User: The target is a multi-ubiquitin domain-containing protein, with this sequence: MNTPDNNQSTSSEAPGQTKEVEIFVNSRSKTATGKEISYTDVVKLAFADAFQNPNTVYTVTYTYGEANKPGGSMVDGDTVKLKKGMHFNVAFTTRS

The starting design is a 63-residue minibinder: DSELVIGFTFYIKRGGKEIEVQIQVSESNLPEVVRWIRRNFPEEADEIIRQLKRLLEAALKRQ

Folding the sequences together gives this model.
């Protein structure tokens, strides 16, 4: 029952886990790390008070900035691969 | 039925300052919002409008 990756990420090698990439959230430069980014993390980057109002619904879209990679949208539970220069937009949506 | 409204937020740099823009957008006021963006941010407008339309479309598909 060994978990050697518990707290040993000091001076980690560059590939994979320590890569910092610049992305944009609502046109604002942000730094993200890792191979993927979740819907929840994107919303929290956009709004410091994210998820404090349980009635607020968040719509998330993203693009890669490259013509050969179409963007998309995200819902709760989604992740997307993290790429330098991705542009996310987060809106709060009011139902009825 | 009530109309879906999104709170659209983006940031623009002007004169070394970062300006936050927040706009309530719906299908009914979208043409007015597009004109306002083109008037106020002509260099950035095409990209901003593309992002706004993607957001509104995604929001409409959820409900």
């Amino acid at each position: 029952m060994n978990t050697p990756d518990n707290n040993q990420s000091t001076s980690s090698e560059a590939p994979g886990q320590t890569k910092e990439v610049e992305i944009f959230v609502n046109s604002r430069s942000k730094t993200a790390t890792g191979k993927e980014i979740s819907y929840t993390d994107v919303v929290k980057l956009a709004f410091a008070d994210a998820f404090q109002n349980p009635n607020t619904v968040y719509t998330v879209t993203y693009t890669y900035g490259e013509a050969n990679k179409p963007g998309g949208s995200m819902v709760d539970g989604d992740t997307v691969k993290l790429k330098k220069g991705m542009h996310f937009n987060v809106a709060f949506t009011t139902r009825s | 039925d009530s109309e879906l409204v999104i709170g659209f937020t983006f940031y623009i740099k002007r004169g070394g300052k970062e300006i936050e823009v927040q706009i309530q957008v719906s299908e009914s006021n979208l043409p007015e919002v597009v004109r306002w963006i083109r008037r106020n941010f002509p260099e950035e407008a095409d990209e901003i409008i593309r992002q706004l339309k993607r957001l509104l479309e995604a929001a409409l598909k959820r409900q």

How does it sit on the target?

Model: All structures and binding outcomes here come from computation, and none is measured. The binder's first strand and the loop before it lie along the target, with backbone hydrogen bonds from V5 to target T94, G7 to target F92, and Y11 to target N26. Binder Y11 and E18, the latter on the second strand, both engage target R28. The binder's second helix crosses the target's sheet, setting L55 against target T59, T61, N89 and A91.

User: What happens with I6A and Q51R together?

Model: On the first strand, I6 rests against target A91, while Q51 on the second helix hydrogen-bonds to target N89. The calculation strongly disfavors this variant. R51 reaches target S27 and H87 with hydrogen bonds, but A6 only grazes the target, and Y11 loses its bond to target R28. The new bonds may not repay those losses.

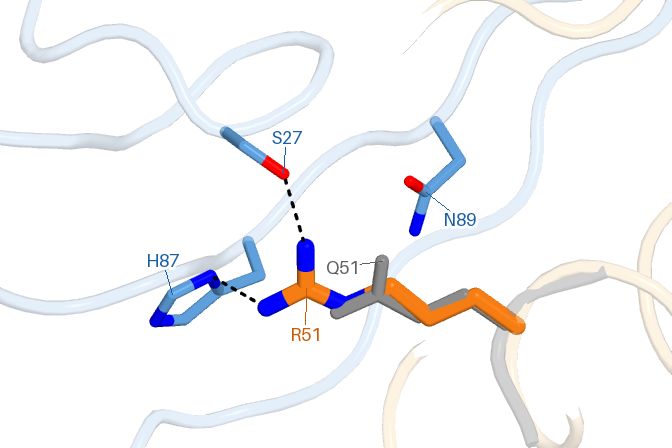
Q51R near target S27, H87 and N89, with the old side chain gray, the new one orange and target residues blue. Only one of the repeated predictions is pictured each time, with dashes for its possible hydrogen bonds; the text goes by what most predictions agree on, which may be fewer bonds.

User: How about E18S with R62L?

Model: E18 forms a salt bridge with target R28, and R62, late in the second helix, hydrogen-bonds to the backbone of target Y58. The pair is expected to reduce affinity. S18 has no lasting contact, and L62 just brushes target T59 and V75. Either lost polar interaction could be responsible.

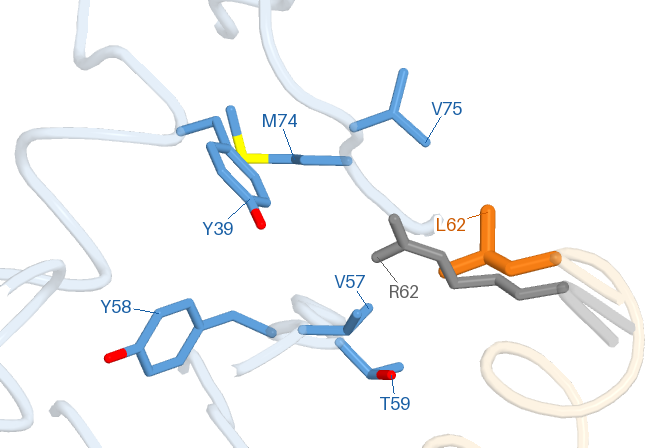
R62L near target Y58, T59 and V75.

User: And G7I with E18Y?

Model: G7 pairs with the backbone of target F92, and E18 with the charge of target R28. The modelled interaction gets much weaker. The binder cannot be placed reliably, so crowding by the branched isoleucine and loss of the salt bridge are only possible explanations.

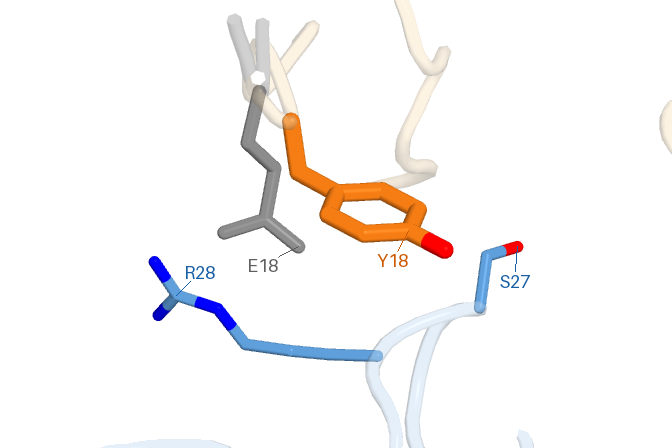
E18Y overlaid on the earlier design's pose, beside target S27 and R28.

User: What does E18K do alone?

Model: It reverses the charge of the residue paired with target R28, and is expected to reduce affinity sharply. K18 finds no stable partner. A likely reason is that lysine cannot replace the salt bridge and may be repelled by the arginine.

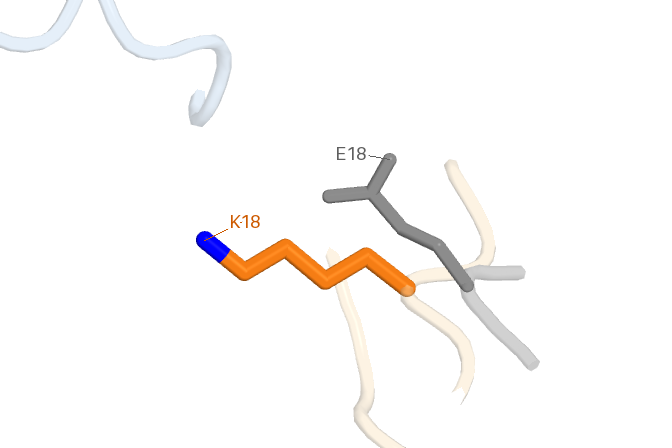
E18K with the old binder overlaid on the new pose and no target residue near enough to draw.

User: What about F10Y and L55R?

Model: F10, on the first strand, lightly touches target N26 and S27, while L55 packs against the target's sheet. This variant is heavily disfavored by the calculation. No dependable arrangement emerges. A long, charged arginine may suit leucine's site poorly, though its effect cannot be separated from that of F10Y.

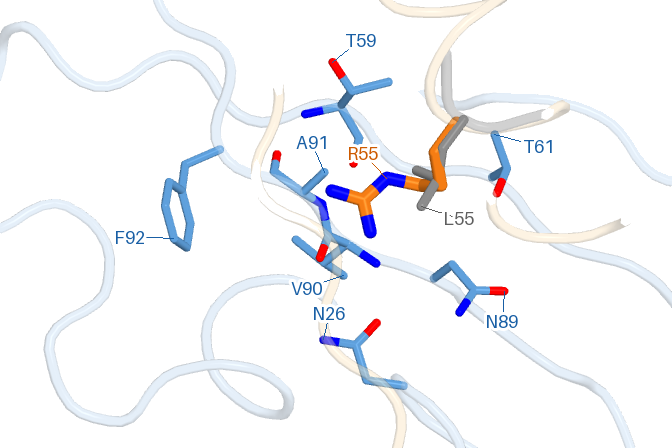
L55R overlaid on the earlier design's pose, near target T59, T61, N89 and A91.

User: How does F10T with E18L fare?

Model: These replace the ring skimming target N26 and S27 and the acid facing target R28. Predicted affinity falls steeply. T10 hydrogen-bonds to target S27, but L18 holds no steady contact, Y11 loses its bond to target R28, and L55 leaves target T61. Disruption around the target's arginine plausibly contributes.

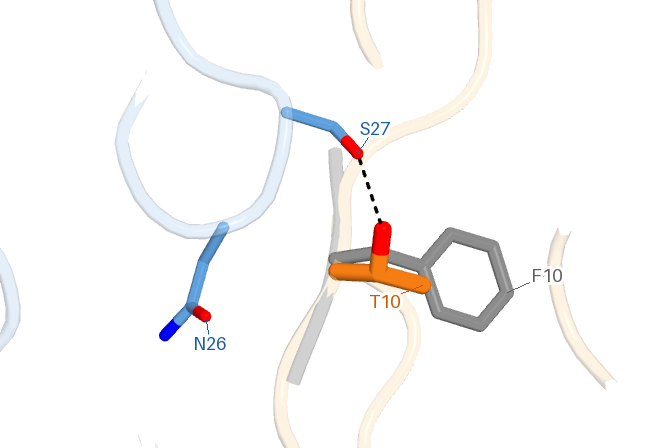
F10T beside target N26 and S27.

User: What if I6F is paired with L55M?

Model: I6 and L55 both meet target A91, one from the strand and one from the helix. The modelled interaction becomes far weaker. F6 adds packing on target T93 and M55 on target V90, while L4 loses target T93. These contacts do not readily explain so large a drop.

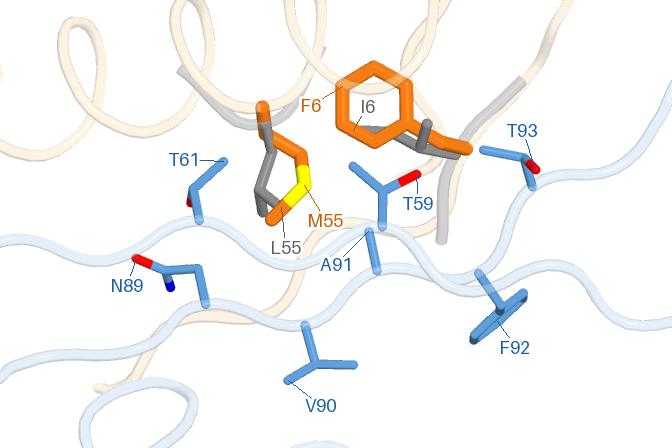
L55M and I6F around target T59, N89, V90, A91 and T93.

User: And L55H by itself?

Model: Histidine replaces the leucine lying on target T59, T61, N89 and A91. The calculation strongly disfavors it and leaves the binder's placement uncertain. A rigid, polar ring probably fits this patch, with its threonine and alanine methyl groups, less well than leucine does.

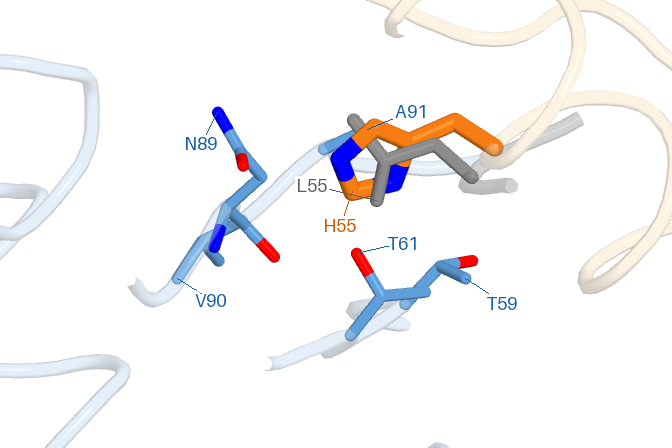
L55H near target T59, T61, N89 and A91.

User: What comes of L55Y with R62L?

Model: Both are helix edits, one at the leucine on the target's sheet and one at the arginine bonded to target Y58. They are expected to reduce affinity greatly. There is no trustworthy geometry to inspect, but tyrosine may be too bulky for leucine's place.

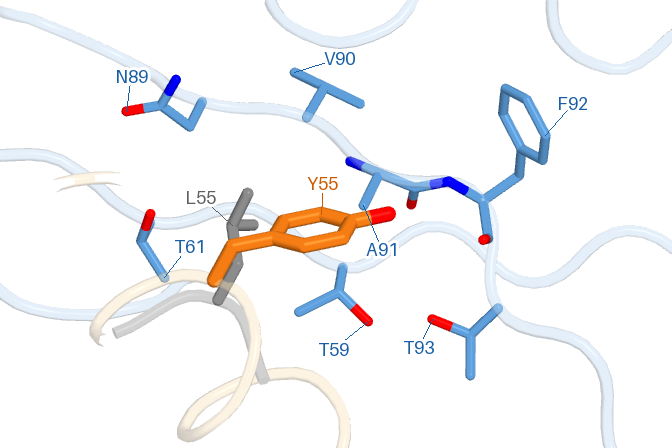
L55Y overlaid on the earlier design's pose, near target T59, T61, N89 and A91.

User: What about R62L alone?

Model: It removes the side chain that bonds to the backbone of target Y58, and predicted affinity is essentially unchanged. L62 merely grazes target V75. That bond therefore seems dispensable, which points to E18S and L55Y as the costly edits in the earlier pairs. The starting design remains the best design so far.

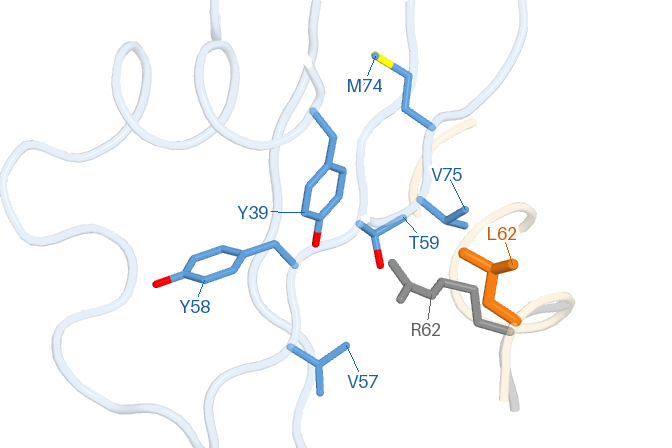
R62L beside target Y58, M74 and V75.

User: How does A59N do?

Model: Binder A59, on the second helix, sits against target T59. The modelled interaction gets weaker. N59 hydrogen-bonds to that threonine, but L4 loses its packing on target T93 and V5 its backbone bond to target T94. The larger side chain may shift the binder enough to loosen that loop.

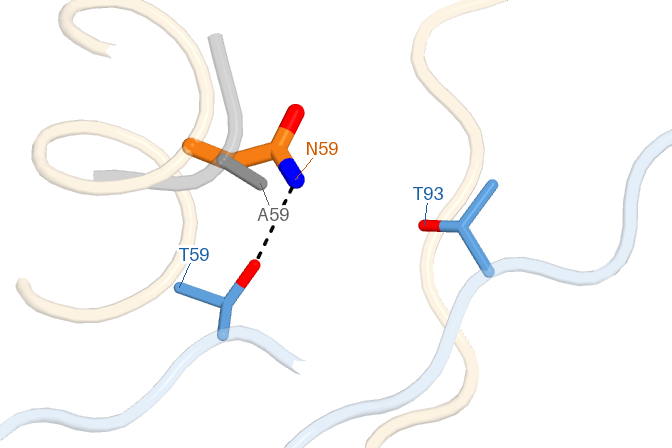
A59N with target T59 and T93.

User: And L55Q with A58Q?

Model: L55 is packed on the sheet, while its helix neighbor A58 only skims target T59, T61 and S73. The calculation disfavors the pair. Q55 hydrogen-bonds to target T59, T61 and N89, and Q58 to target S73, yet V5, I6 and A59 lose contacts. Burying polar groups means stripping away their water, a cost the new bonds may not cover.

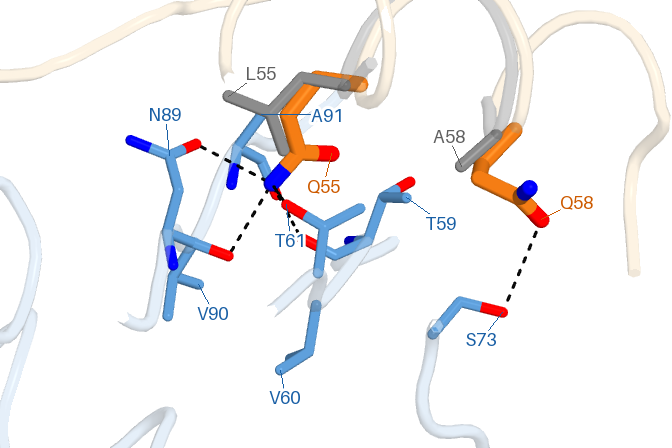
L55Q and A58Q near target T59, T61, S73 and N89.

User: What about S2T with L55Y?

Model: S2, in the opening loop, touches target S96, and L55 occupies the patch around target A91. Expected affinity drops a long way. The complex is too uncertain for contacts to be read, but both variants containing Y55 fare poorly, making tyrosine the likelier cause.

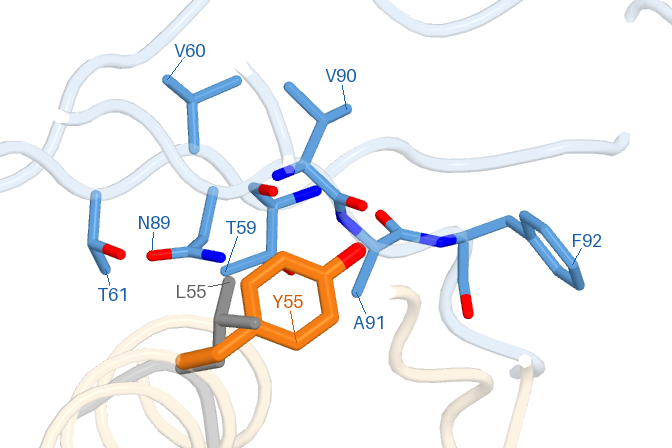
L55Y overlaid on the earlier design's pose, with target T59, T61, N89 and A91.

User: What does R62Q do?

Model: It puts a neutral amide in place of the arginine bonded to target Y58. This edit is expected to enhance affinity, and the variant becomes the best design so far. Q62 makes only glancing contact with target Y58, T59, M74 and V75, which does not explain the gain. Since leucine makes no real difference here, removing the charge is probably not the whole reason.

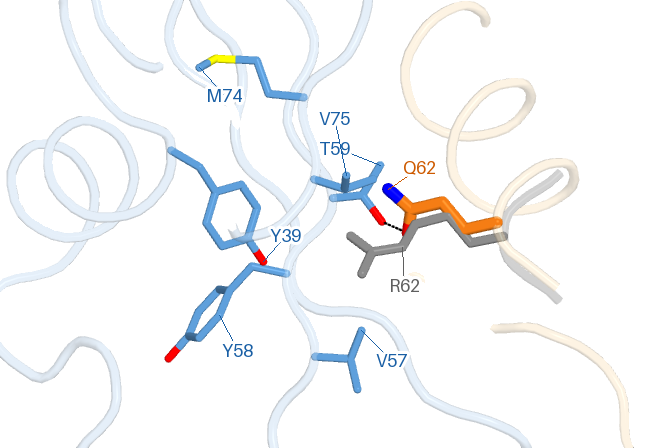
R62Q near target Y58, T59, M74 and V75.

User: With Q62 in place, how does A58H fare?

Model: A58 lies at the fringe of target T59, T61 and S73. Histidine makes the modelled interaction much weaker. H58 packs against target T61 and S73, while Y11 loses its packing on target N26. The ring may need more room than the site offers, displacing the binder.

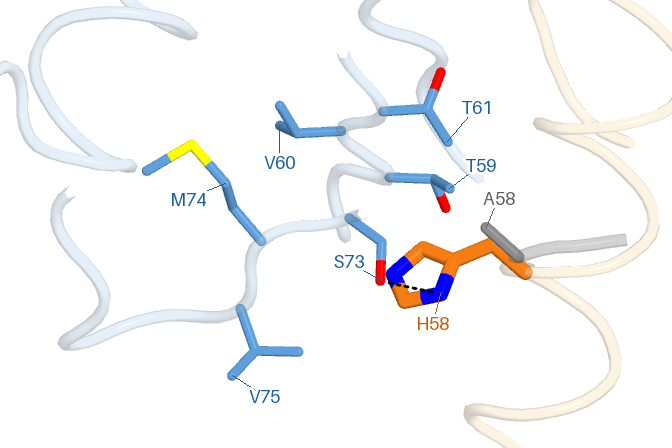
A58H near target T59, T61 and S73.

User: How about G7Q with Q51N?

Model: In the best design so far, G7 has its backbone bond to target F92, and Q51 rests on target N89. The calculation favors this variant, so both edits are carried forward with Q62. Q7 keeps the bond and adds packing on target F92, while N51 stays on target N89. Elsewhere, F8 picks up target N89 and L55 target V90, although the opening loop lets go of target R95. Covering the aromatic ring may help, but neither edit is tested alone.

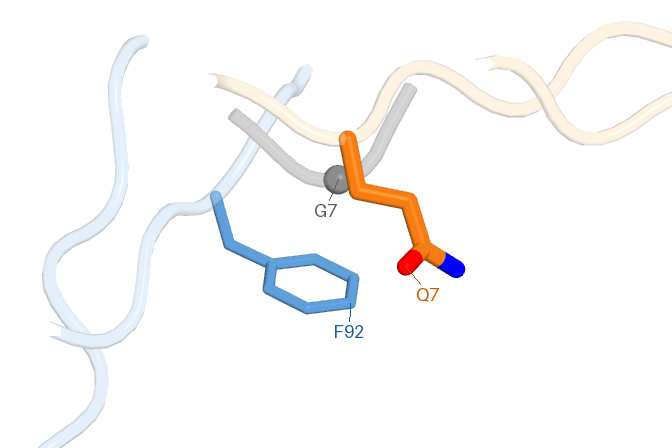
G7Q beside target F92.

User: What happens with V5M?

Model: V5, in the opening loop, now has a backbone hydrogen bond to target T93. The modelled interaction stays about as strong, and the edit is not kept. M5 bonds to the backbone of target T94, while R54 loses contact with target T63. This position seems to work mainly through its backbone.

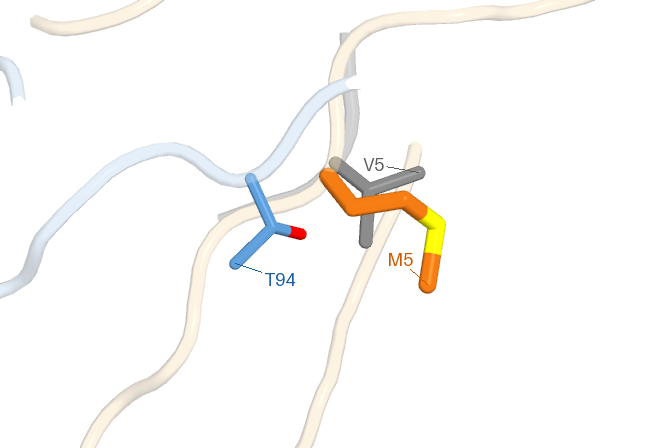
V5M beside target T94.

User: And Y11R?

Model: Y11 lies against target R28 and makes a backbone hydrogen bond to target S27. The edit is expected to reduce affinity substantially. R11 touches both and bonds to the backbone of target N26, but brings a positive charge close to target R28, on which E18 no longer packs. Repulsion between the arginines is a likely cause.

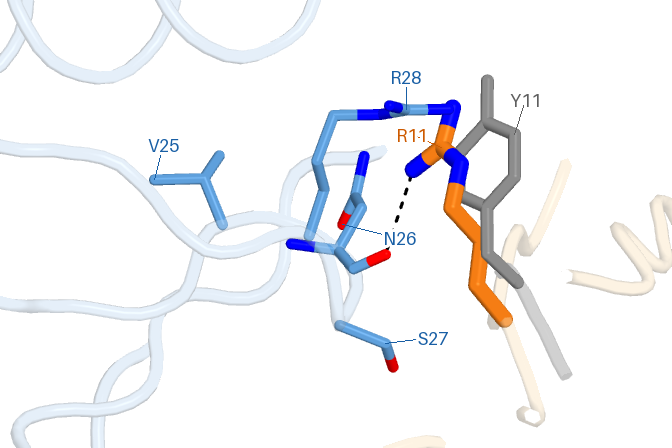
Y11R near target N26, S27 and R28.

User: What about Q7E with F8T?

Model: On the first strand, Q7 pairs with and packs against target F92, and F8 leans on target N89. The modelled interaction gets stronger, and both edits are kept. E7 retains the contacts of Q7, while T8 hydrogen-bonds to the backbone of target V90 and packs on target A91. Y11 loses its backbone bond to target S27. Threonine's hydroxyl and methyl may suit this strand edge, though the credit cannot be divided between the edits.

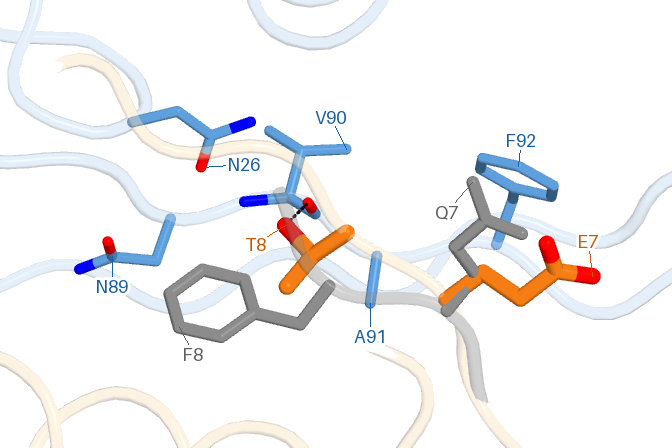
F8T and Q7E near target N89, V90, A91 and F92.

User: Which design comes out best overall?

Model: The one carrying G7E, F8T, Q51N and R62Q. The calculation favors it by a wide margin over the start, and its interface is predicted with confidence.

Its sequence is: DSELVIETTFYIKRGGKEIEVQIQVSESNLPEVVRWIRRNFPEEADEIIRNLKRLLEAALKQQ

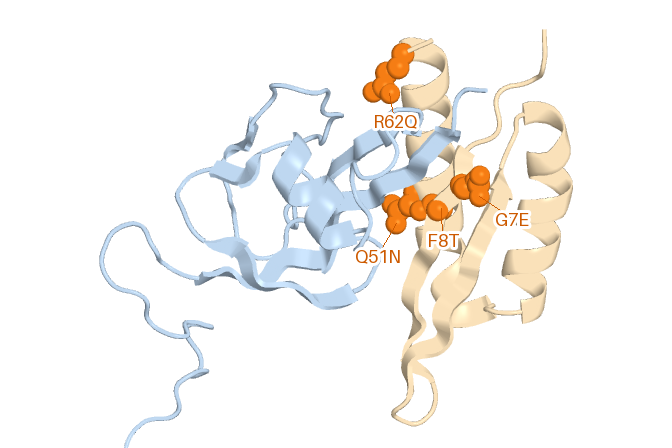
The whole final complex, with the target pale blue, the binder pale orange and side chains that differ from the start as orange spheres.

User: What does this target want from a binder?

Model: The predictions favor a binder strand running along target V90 to T93. In the best design, I6 covers target A91, E7 pairs with and packs on target F92, and the small, polar T8 reaches the backbone of target V90. Around target R28, they favor an aromatic at binder position 11 and an acid at 18, with positive charge avoided at both.

On the binder's helix, leucine is preferred at 55. Every variant replacing it is disfavored, although only histidine is tested alone. Alanine does better than the larger residues tried at 58 and 59. Neutral amides suit 51 and 62, which in the final model hydrogen-bond to target N89 and T59, respectively. Extra hydrogen bonds alone are a poor guide, since several variants gain them while disturbing existing contacts and are predicted to bind more weakly.